Nanobody design against an AP2 domain-containing protein

The surface that the binder covers lies toward the C-terminal end of an AP2 domain-containing protein, where a helix gives way to a loop running to the end of the chain. The binder is a 125-residue nanobody, numbered sequentially along its chain, as is the target. All structures and effects on binding described here come from computer prediction, not from experiments.

Target sequence: MEKQNNRVSVYKGVGWHREQQKWRSSVSQSGVKYDCGYHDSEREAAKARDRKILALGLSKSLQILKPVE

Starting binder: QVQLQESGGGLVQAGGSLRLSCAASGRTSSILAMGWFRQAPGKEREFVATIILADDETYYTDSVKGRFTISRDNAKNTVYLQMNSLKPDDTAVYYCAADTPSRYGLFKVSAYAYWGQGTQVTVSS

Modelled complex:
């Protein structure tokens, strides 16, 4: 299969940014989009999104930083 | 549940330093963050600092940035607040807090289900 410059993440709100060659994450609520920065891995981008959710009290599910049952 | 015990408060001159400790015990595995709030006489309890236990990411209110440092030991049951360059405006009762999984922001009192009894910090001029 051909390698793509556009890569798809299994994490919600995480996408590949072609120009930066990094993973970018964001989270949206009530018409406001919160940028969670650029990261070298999908997992770090997802963690950054989780940190934003926790810090601001957003009504979104955590993907990484949630308690493990 | 979770019990929190603060220590390290006291009287210090302006420009001085204090280190607060907060030991957590009980069912601590569900805690996502621990932090410090403070309450000056006649004022509402306000956010000071918090740390996310999974990755040690820290947050501070603007008035303490560069002066206060929140940290924890390797056992992750004790958090510290190192307070340097203290000012009279820092005078307050300081409370340790621990959250439960919730949808409140970590800068809000309502995000925290467990609280210590508070420790007095008094900064003289």
């Amino acid at each position: 299969m051909e390698k793509q410059n556009n890569r798809v993440s299994v994490y919600k709100g995480v996408g590949w940014h072609r120009e930066q060659q990094k993973w970018r994450s964001s989270v949206s609520q009530s018409g406001v989009k919160y940028d969670c920065g650029y990261h070298d891995s999908e997992r770090e981008a997802a963690k950054a999104r989780d940190r934003k959710i926790l810090a601001l009290g957003l009504s979104k599910s955590l993907q990484i930083l949630k308690p493990v049952e | 549940q979770v019990q929190l015990q603060e220590s390290g408060g006291g009287l210090v001159q302006a420009g001085g330093s204090l280190r607060l400790s907060c030991a957590a015990s009980g069912r601590t595995s569900s805690i996502l963050a621990m932090g410090w709030f403070r309450q000056a006489p006649g004022k509402e309890r306000e956010f000071v600092a918090t740390i996310i236990l999974a990755d040690d990411e820290t947050y501070y209110t603007d008035s303490v940035k560069g002066r206060f440092t929140i940290s924890r030991d390797n056992a992750k049951n004790t958090v510290y607040l190192q307070m340097n360059s203290l000012k009279p405006d820092d005078t307050a009762v300081y409370y340790c807090a621990a959250d439960t999984p919730s949808r409140y922001g970590l800068f809000k009192v309502s995000a925290y289900a467990y609280w210590g009894q508070g420790t007095q910090v008094t900064v003289s001029s």

Each step makes swaps in the best design so far and is compared with it. The first to hold that place is the starting binder, which has no reliably predicted position on the target.

The first step pairs E57D in CDR2 with F107T in CDR3, and the predicted result is a loss in affinity. One swap shortens an acidic side chain and the other replaces an aromatic ring with a small polar group. Neither version settles on the target, so there are no contacts to explain the loss.

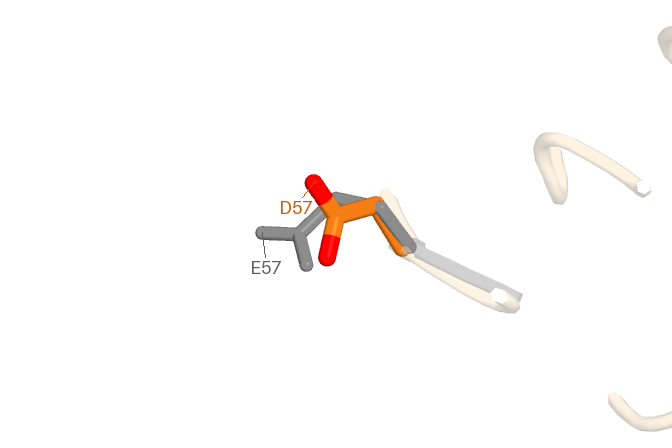
Close-up of E57D with the old binder laid onto the new pose, the old side chain gray and the new one orange; target residues, blue in the close-ups, are too distant to be drawn here. These views use one predicted model apiece and draw its polar contacts as dashes; some don't hold up in repeat predictions, and the text doesn't count them.

With R103N and F107M, both in CDR3, predicted binding gets worse. The loop gives up a positive charge and trades a ring for a flexible hydrophobic chain. Placement is still uncertain, leaving the cause unknown, and the starting binder stays.

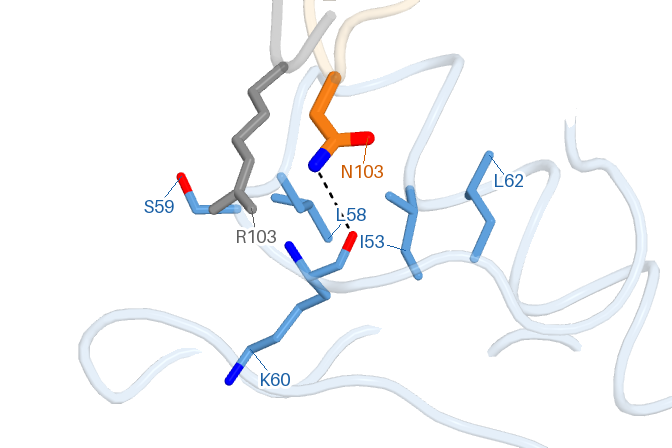
Close-up of R103N with target I53, L58, S59, K60 and L62.

Upon E57Y and Y104L, the complex is predicted to form far more readily. The binder now takes a definite position, with Y57 against target R51 and L104 just reaching target G57. A tyrosine ring can lie along an arginine side chain, and leucine may fit the end of the helix more easily than tyrosine, though either swap could be responsible. Both are carried forward in the new best design so far.

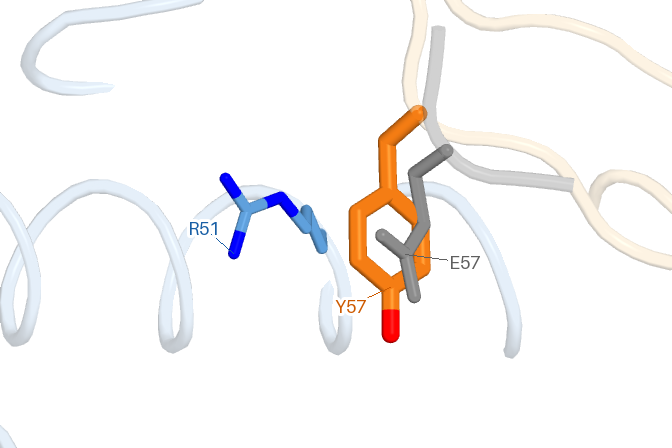
Close-up of E57Y with target R51.

The R103E and G105L form of the binder is expected to grip the target far less tightly. Before the swaps, R103 rests on target S59 and G105 skims target L54 through G57; afterward, the binder has no dependable placement. Leucine may be too bulky where glycine runs so close to the target, but the charge reversal at 103 could also contribute.

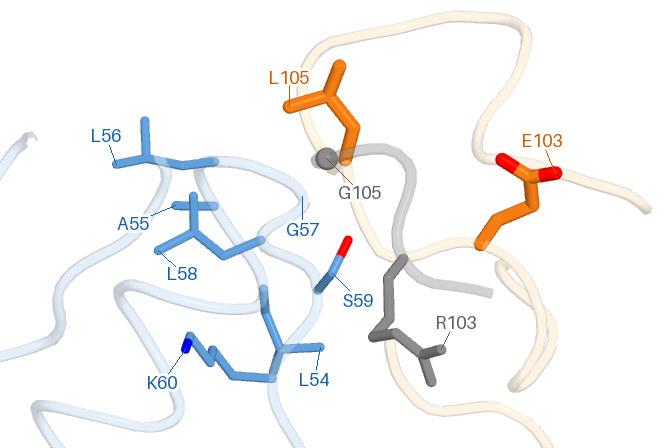
Close-up of G105L and R103E with the target stretch from L54 to K60.

Where S30R in CDR1 and D55Y in CDR2 are made, predicted affinity slips. Binder position 30 only grazes target P67 either way. D55 has a salt bridge with target R51, whereas Y55 hydrogen-bonds to target R43 and leans on target K47, and both touch target L65. Binder Y57 also gains target L65, but I52 loses target R51 and Y59 loses target A55. The new contacts apparently do not make up for those lost, the salt bridge among them.

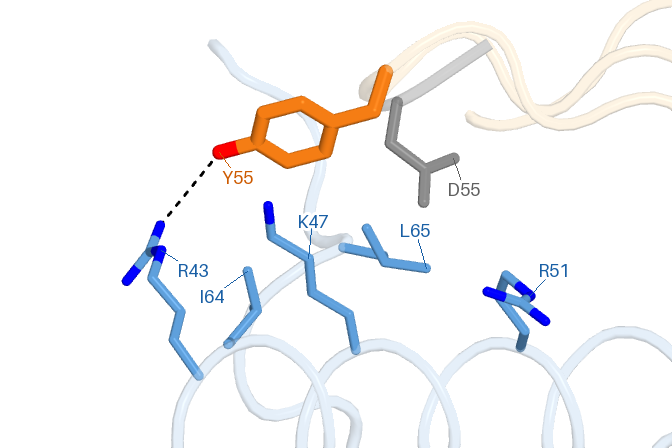
Close-up of D55Y with target R43, K47, R51, I64 and L65.

For D55E with L104V, the prediction is a loss in affinity. The longer E55 still touches target L65 but takes its salt bridge to target K47 instead of R51. V104 brushes target L54 as well as G57, and binder F107 comes off target A55. The result suggests that the reach of the acid matters along with its charge, although the valine may share the blame.

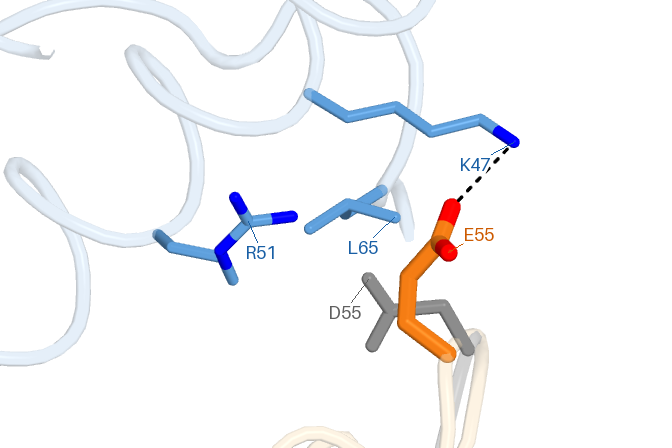
Close-up of D55E with target K47, R51 and L65.

When it comes to L104K and L106W, modelled binding gets much worse. Binder L106 normally sits against target L54 and A55 and hydrogen-bonds to them backbone to backbone, while L104 lightly meets target G57. The variant cannot be placed with confidence. Tryptophan may push the backbones apart, and lysine brings a charge to a largely nonpolar patch.

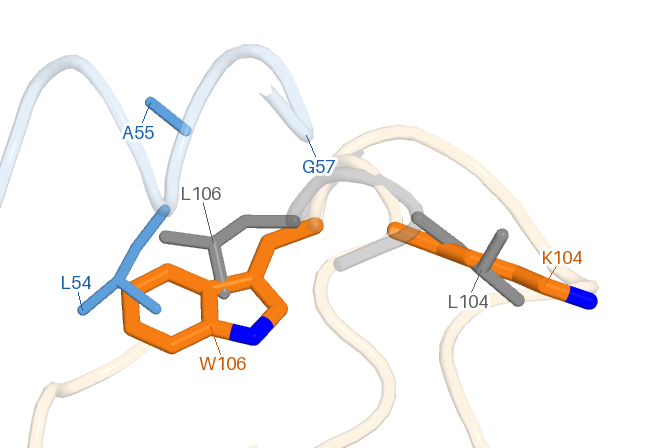
Close-up of L106W and L104K with target L54, A55 and G57.

After S29W and D55V, the complex is expected to form far less readily. Binder S29 had rested against target E69, and D55 against target R51 and L65, but no reliable arrangement survives. Valine cannot make the salt bridge, and tryptophan may be too large for the serine's place.

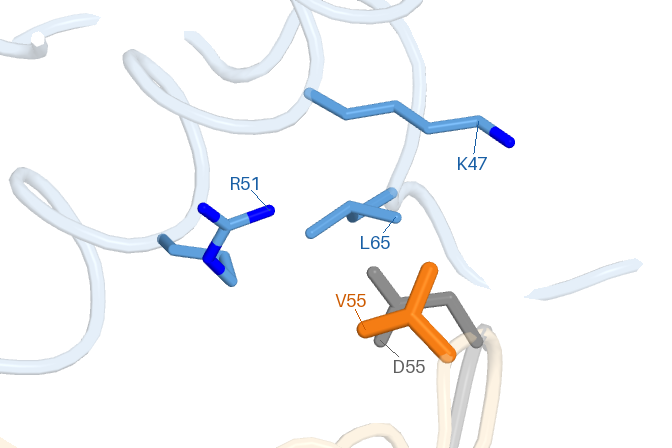
Close-up of D55V with target K47, R51 and L65.

The binder carrying D56G and D99M is predicted to grip far more tightly. Binder position 56 has no lasting target contact before or after. D99 has none either, but M99 reaches target L54, putting a hydrophobic chain against a leucine. Binder L104 now nestles against target L54 and G57, and L32 gains target L62, while Y59 loses target A55. Closer hydrophobic packing is a plausible cause, though glycine's flexibility or the removal of acidic groups may help too. This becomes the best design so far, with both swaps kept.

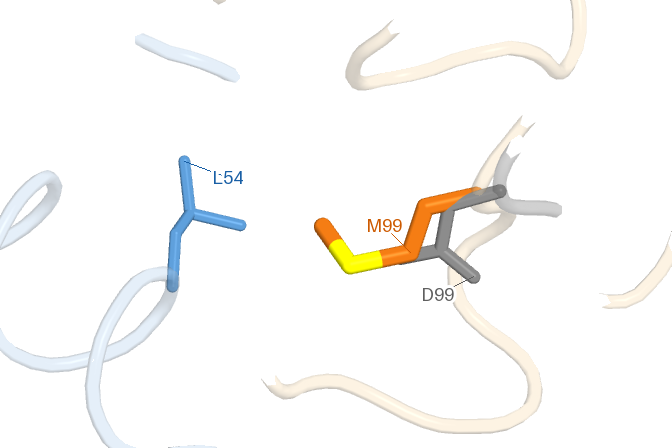
Close-up of D99M with target L54.

Where I52P and G105L are introduced, computed affinity falls sharply. Binder I52 had bridged target R51 and L54, and the backbone of G105 had hydrogen-bonded to that of target L54. The variant has no trustworthy position. Proline could distort CDR2, and this second large loss involving G105L fits a lack of room at 105, without isolating it.

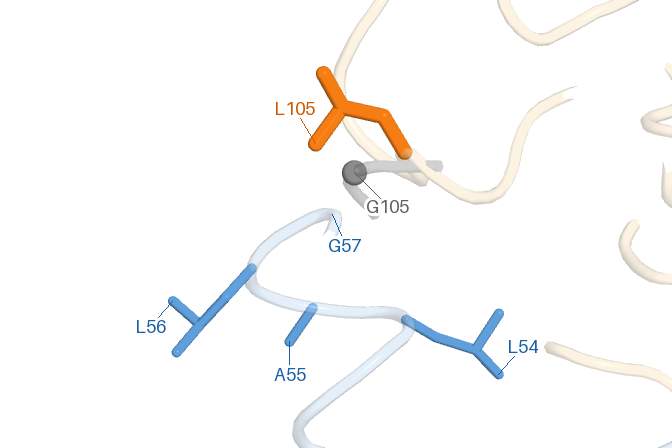
Close-up of G105L with target L54, A55, L56 and G57.

S30R together with L32F probably means a large loss in affinity, by the prediction. R30 grazes target P67 just as serine does. F32 keeps the leucine's contacts with target L62, K66 and P67 and adds target L54. These contacts do not explain the drop, and show that touching more of the target need not improve a design.

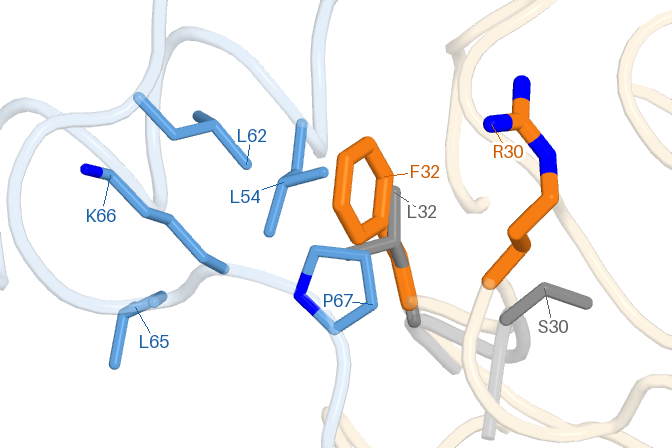
Close-up of L32F and S30R with target L54, L62, L65, K66 and P67.

With I52R and D55M, predicted binding gets far worse. Both original residues contact target R51, I52 by packing and D55 by charge, and the variant finds no convincing position. The swaps would put a positive charge near that arginine while removing its acidic partner, a likely source of repulsion.

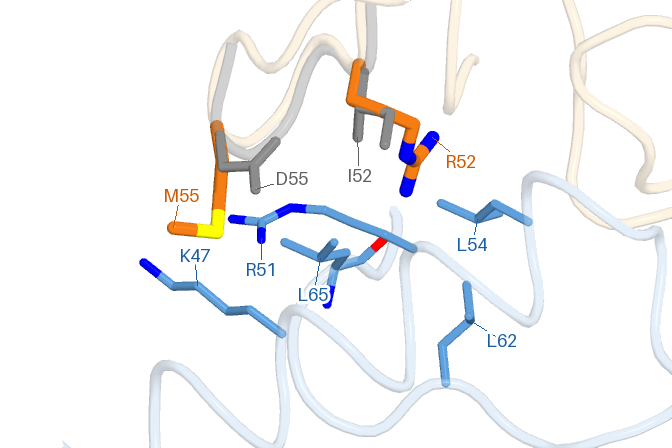
Close-up of I52R and D55M, with the variant laid onto the earlier design's pose, showing target K47, R51, L54, L62 and L65.

Upon L32T and L104W, the modelled complex forms less readily. T32 touches target L54 but gives up target L62, K66 and P67. W104 keeps target L54 and G57, spreads onto I53 and L62, and hydrogen-bonds to the backbone of K60. Meanwhile binder M99 leaves target L54, and L106 loses its backbone bond to target A55. The larger ring may gain its contacts at its neighbors' expense, while threonine seems too small to cover the target's loop.

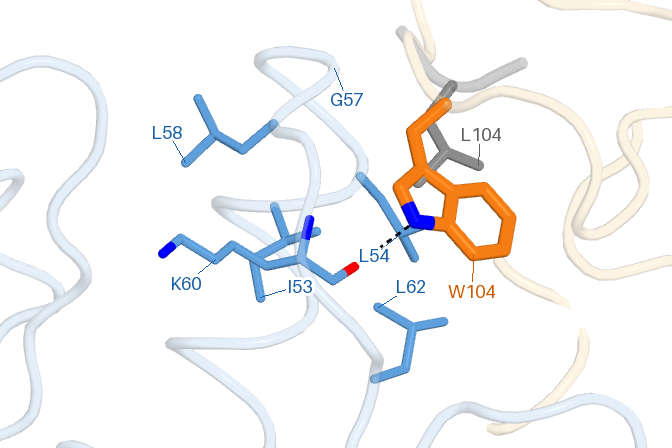
Close-up of L104W with target I53, L54, G57, L58, K60 and L62.

The I52E and L106F form is expected to hold the target far less tightly. The original side chains both lie against target L54, with I52 also on target R51 and L106 on target A55; the variant's placement is unresolved. Glutamate might complement the arginine but is a poor neighbor for leucine, and phenylalanine, like tryptophan earlier, may crowd the backbone pairing at 106.

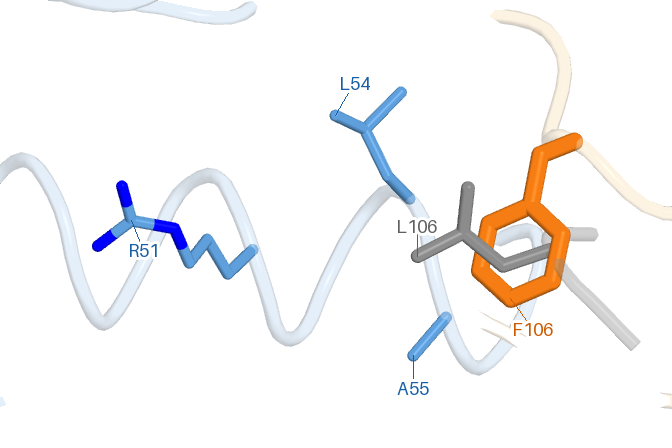
Close-up of L106F with target R51, L54 and A55.

Where R103N and F107G are made, predicted affinity declines. In this design, binder position 103 has no persistent contact as either residue. Glycine at 107 gives up the ring's contact with target A55, although binder Y59 moves onto that alanine and K108 hydrogen-bonds to the backbone of target L56. Losing the ring's hydrophobic cover is the more visible explanation.

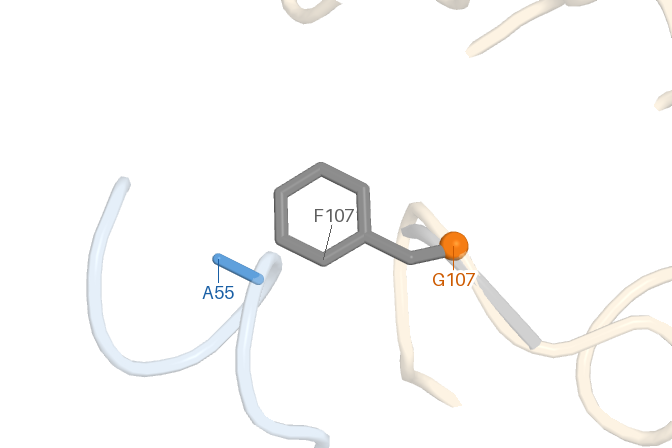
Close-up of F107G with target A55.

For S29T and Y57R, the predicted outcome is a loss in affinity. T29 meets target E69 as serine does. R57 still lies against target R51, but now sets one positive charge beside another, which probably accounts for the decline.

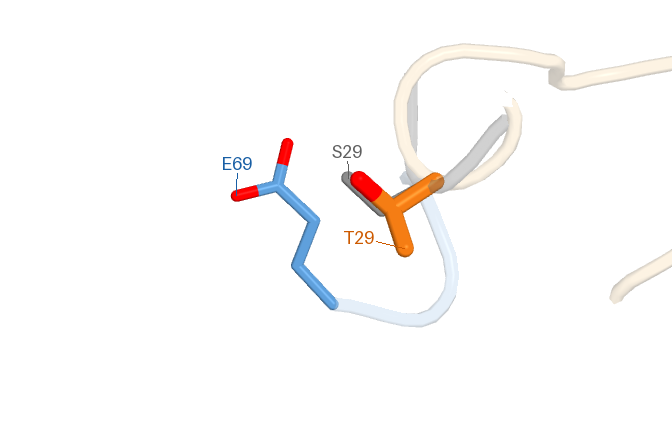
Close-up of S29T with target E69.

The best design overall carries E57Y, Y104L, D56G and D99M. It is predicted to bind far better than the starting binder, with a confidently modelled interface.

Final binder: QVQLQESGGGLVQAGGSLRLSCAASGRTSSILAMGWFRQAPGKEREFVATIILADGYTYYTDSVKGRFTISRDNAKNTVYLQMNSLKPDDTAVYYCAAMTPSRLGLFKVSAYAYWGQGTQVTVSS

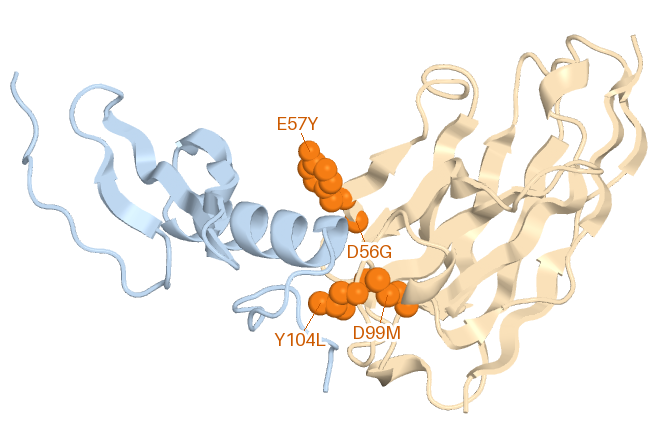
The whole final complex, with the target pale blue, the binder pale orange and the side chains that differ from the start as orange spheres.

The predictions favor a binder that surrounds target L54 with medium-sized hydrophobic side chains: I52, M99, L104 and L106. Binder G105 and L106 pair their backbones with the end of the target helix at L54 and A55, and F107 covers target A55. At target R51, they favor a short acid at binder position 55 and a tyrosine at 57. Along the target's loop, binder A54 and D55 meet L65, L32 meets L62, K66 and P67, P101 meets P67, and a small S29 meets E69.

Since swaps come in pairs, preferences at single positions remain inferences. The predictions argue against positive charge near target R51, charge or proline at binder position 52, replacing D55 even with glutamate, added bulk at 105 or 106, and removing the ring at 107. At 32 and 104, designs with leucine fare better than those with the larger or smaller residues tried, even when a ring reaches more of the target.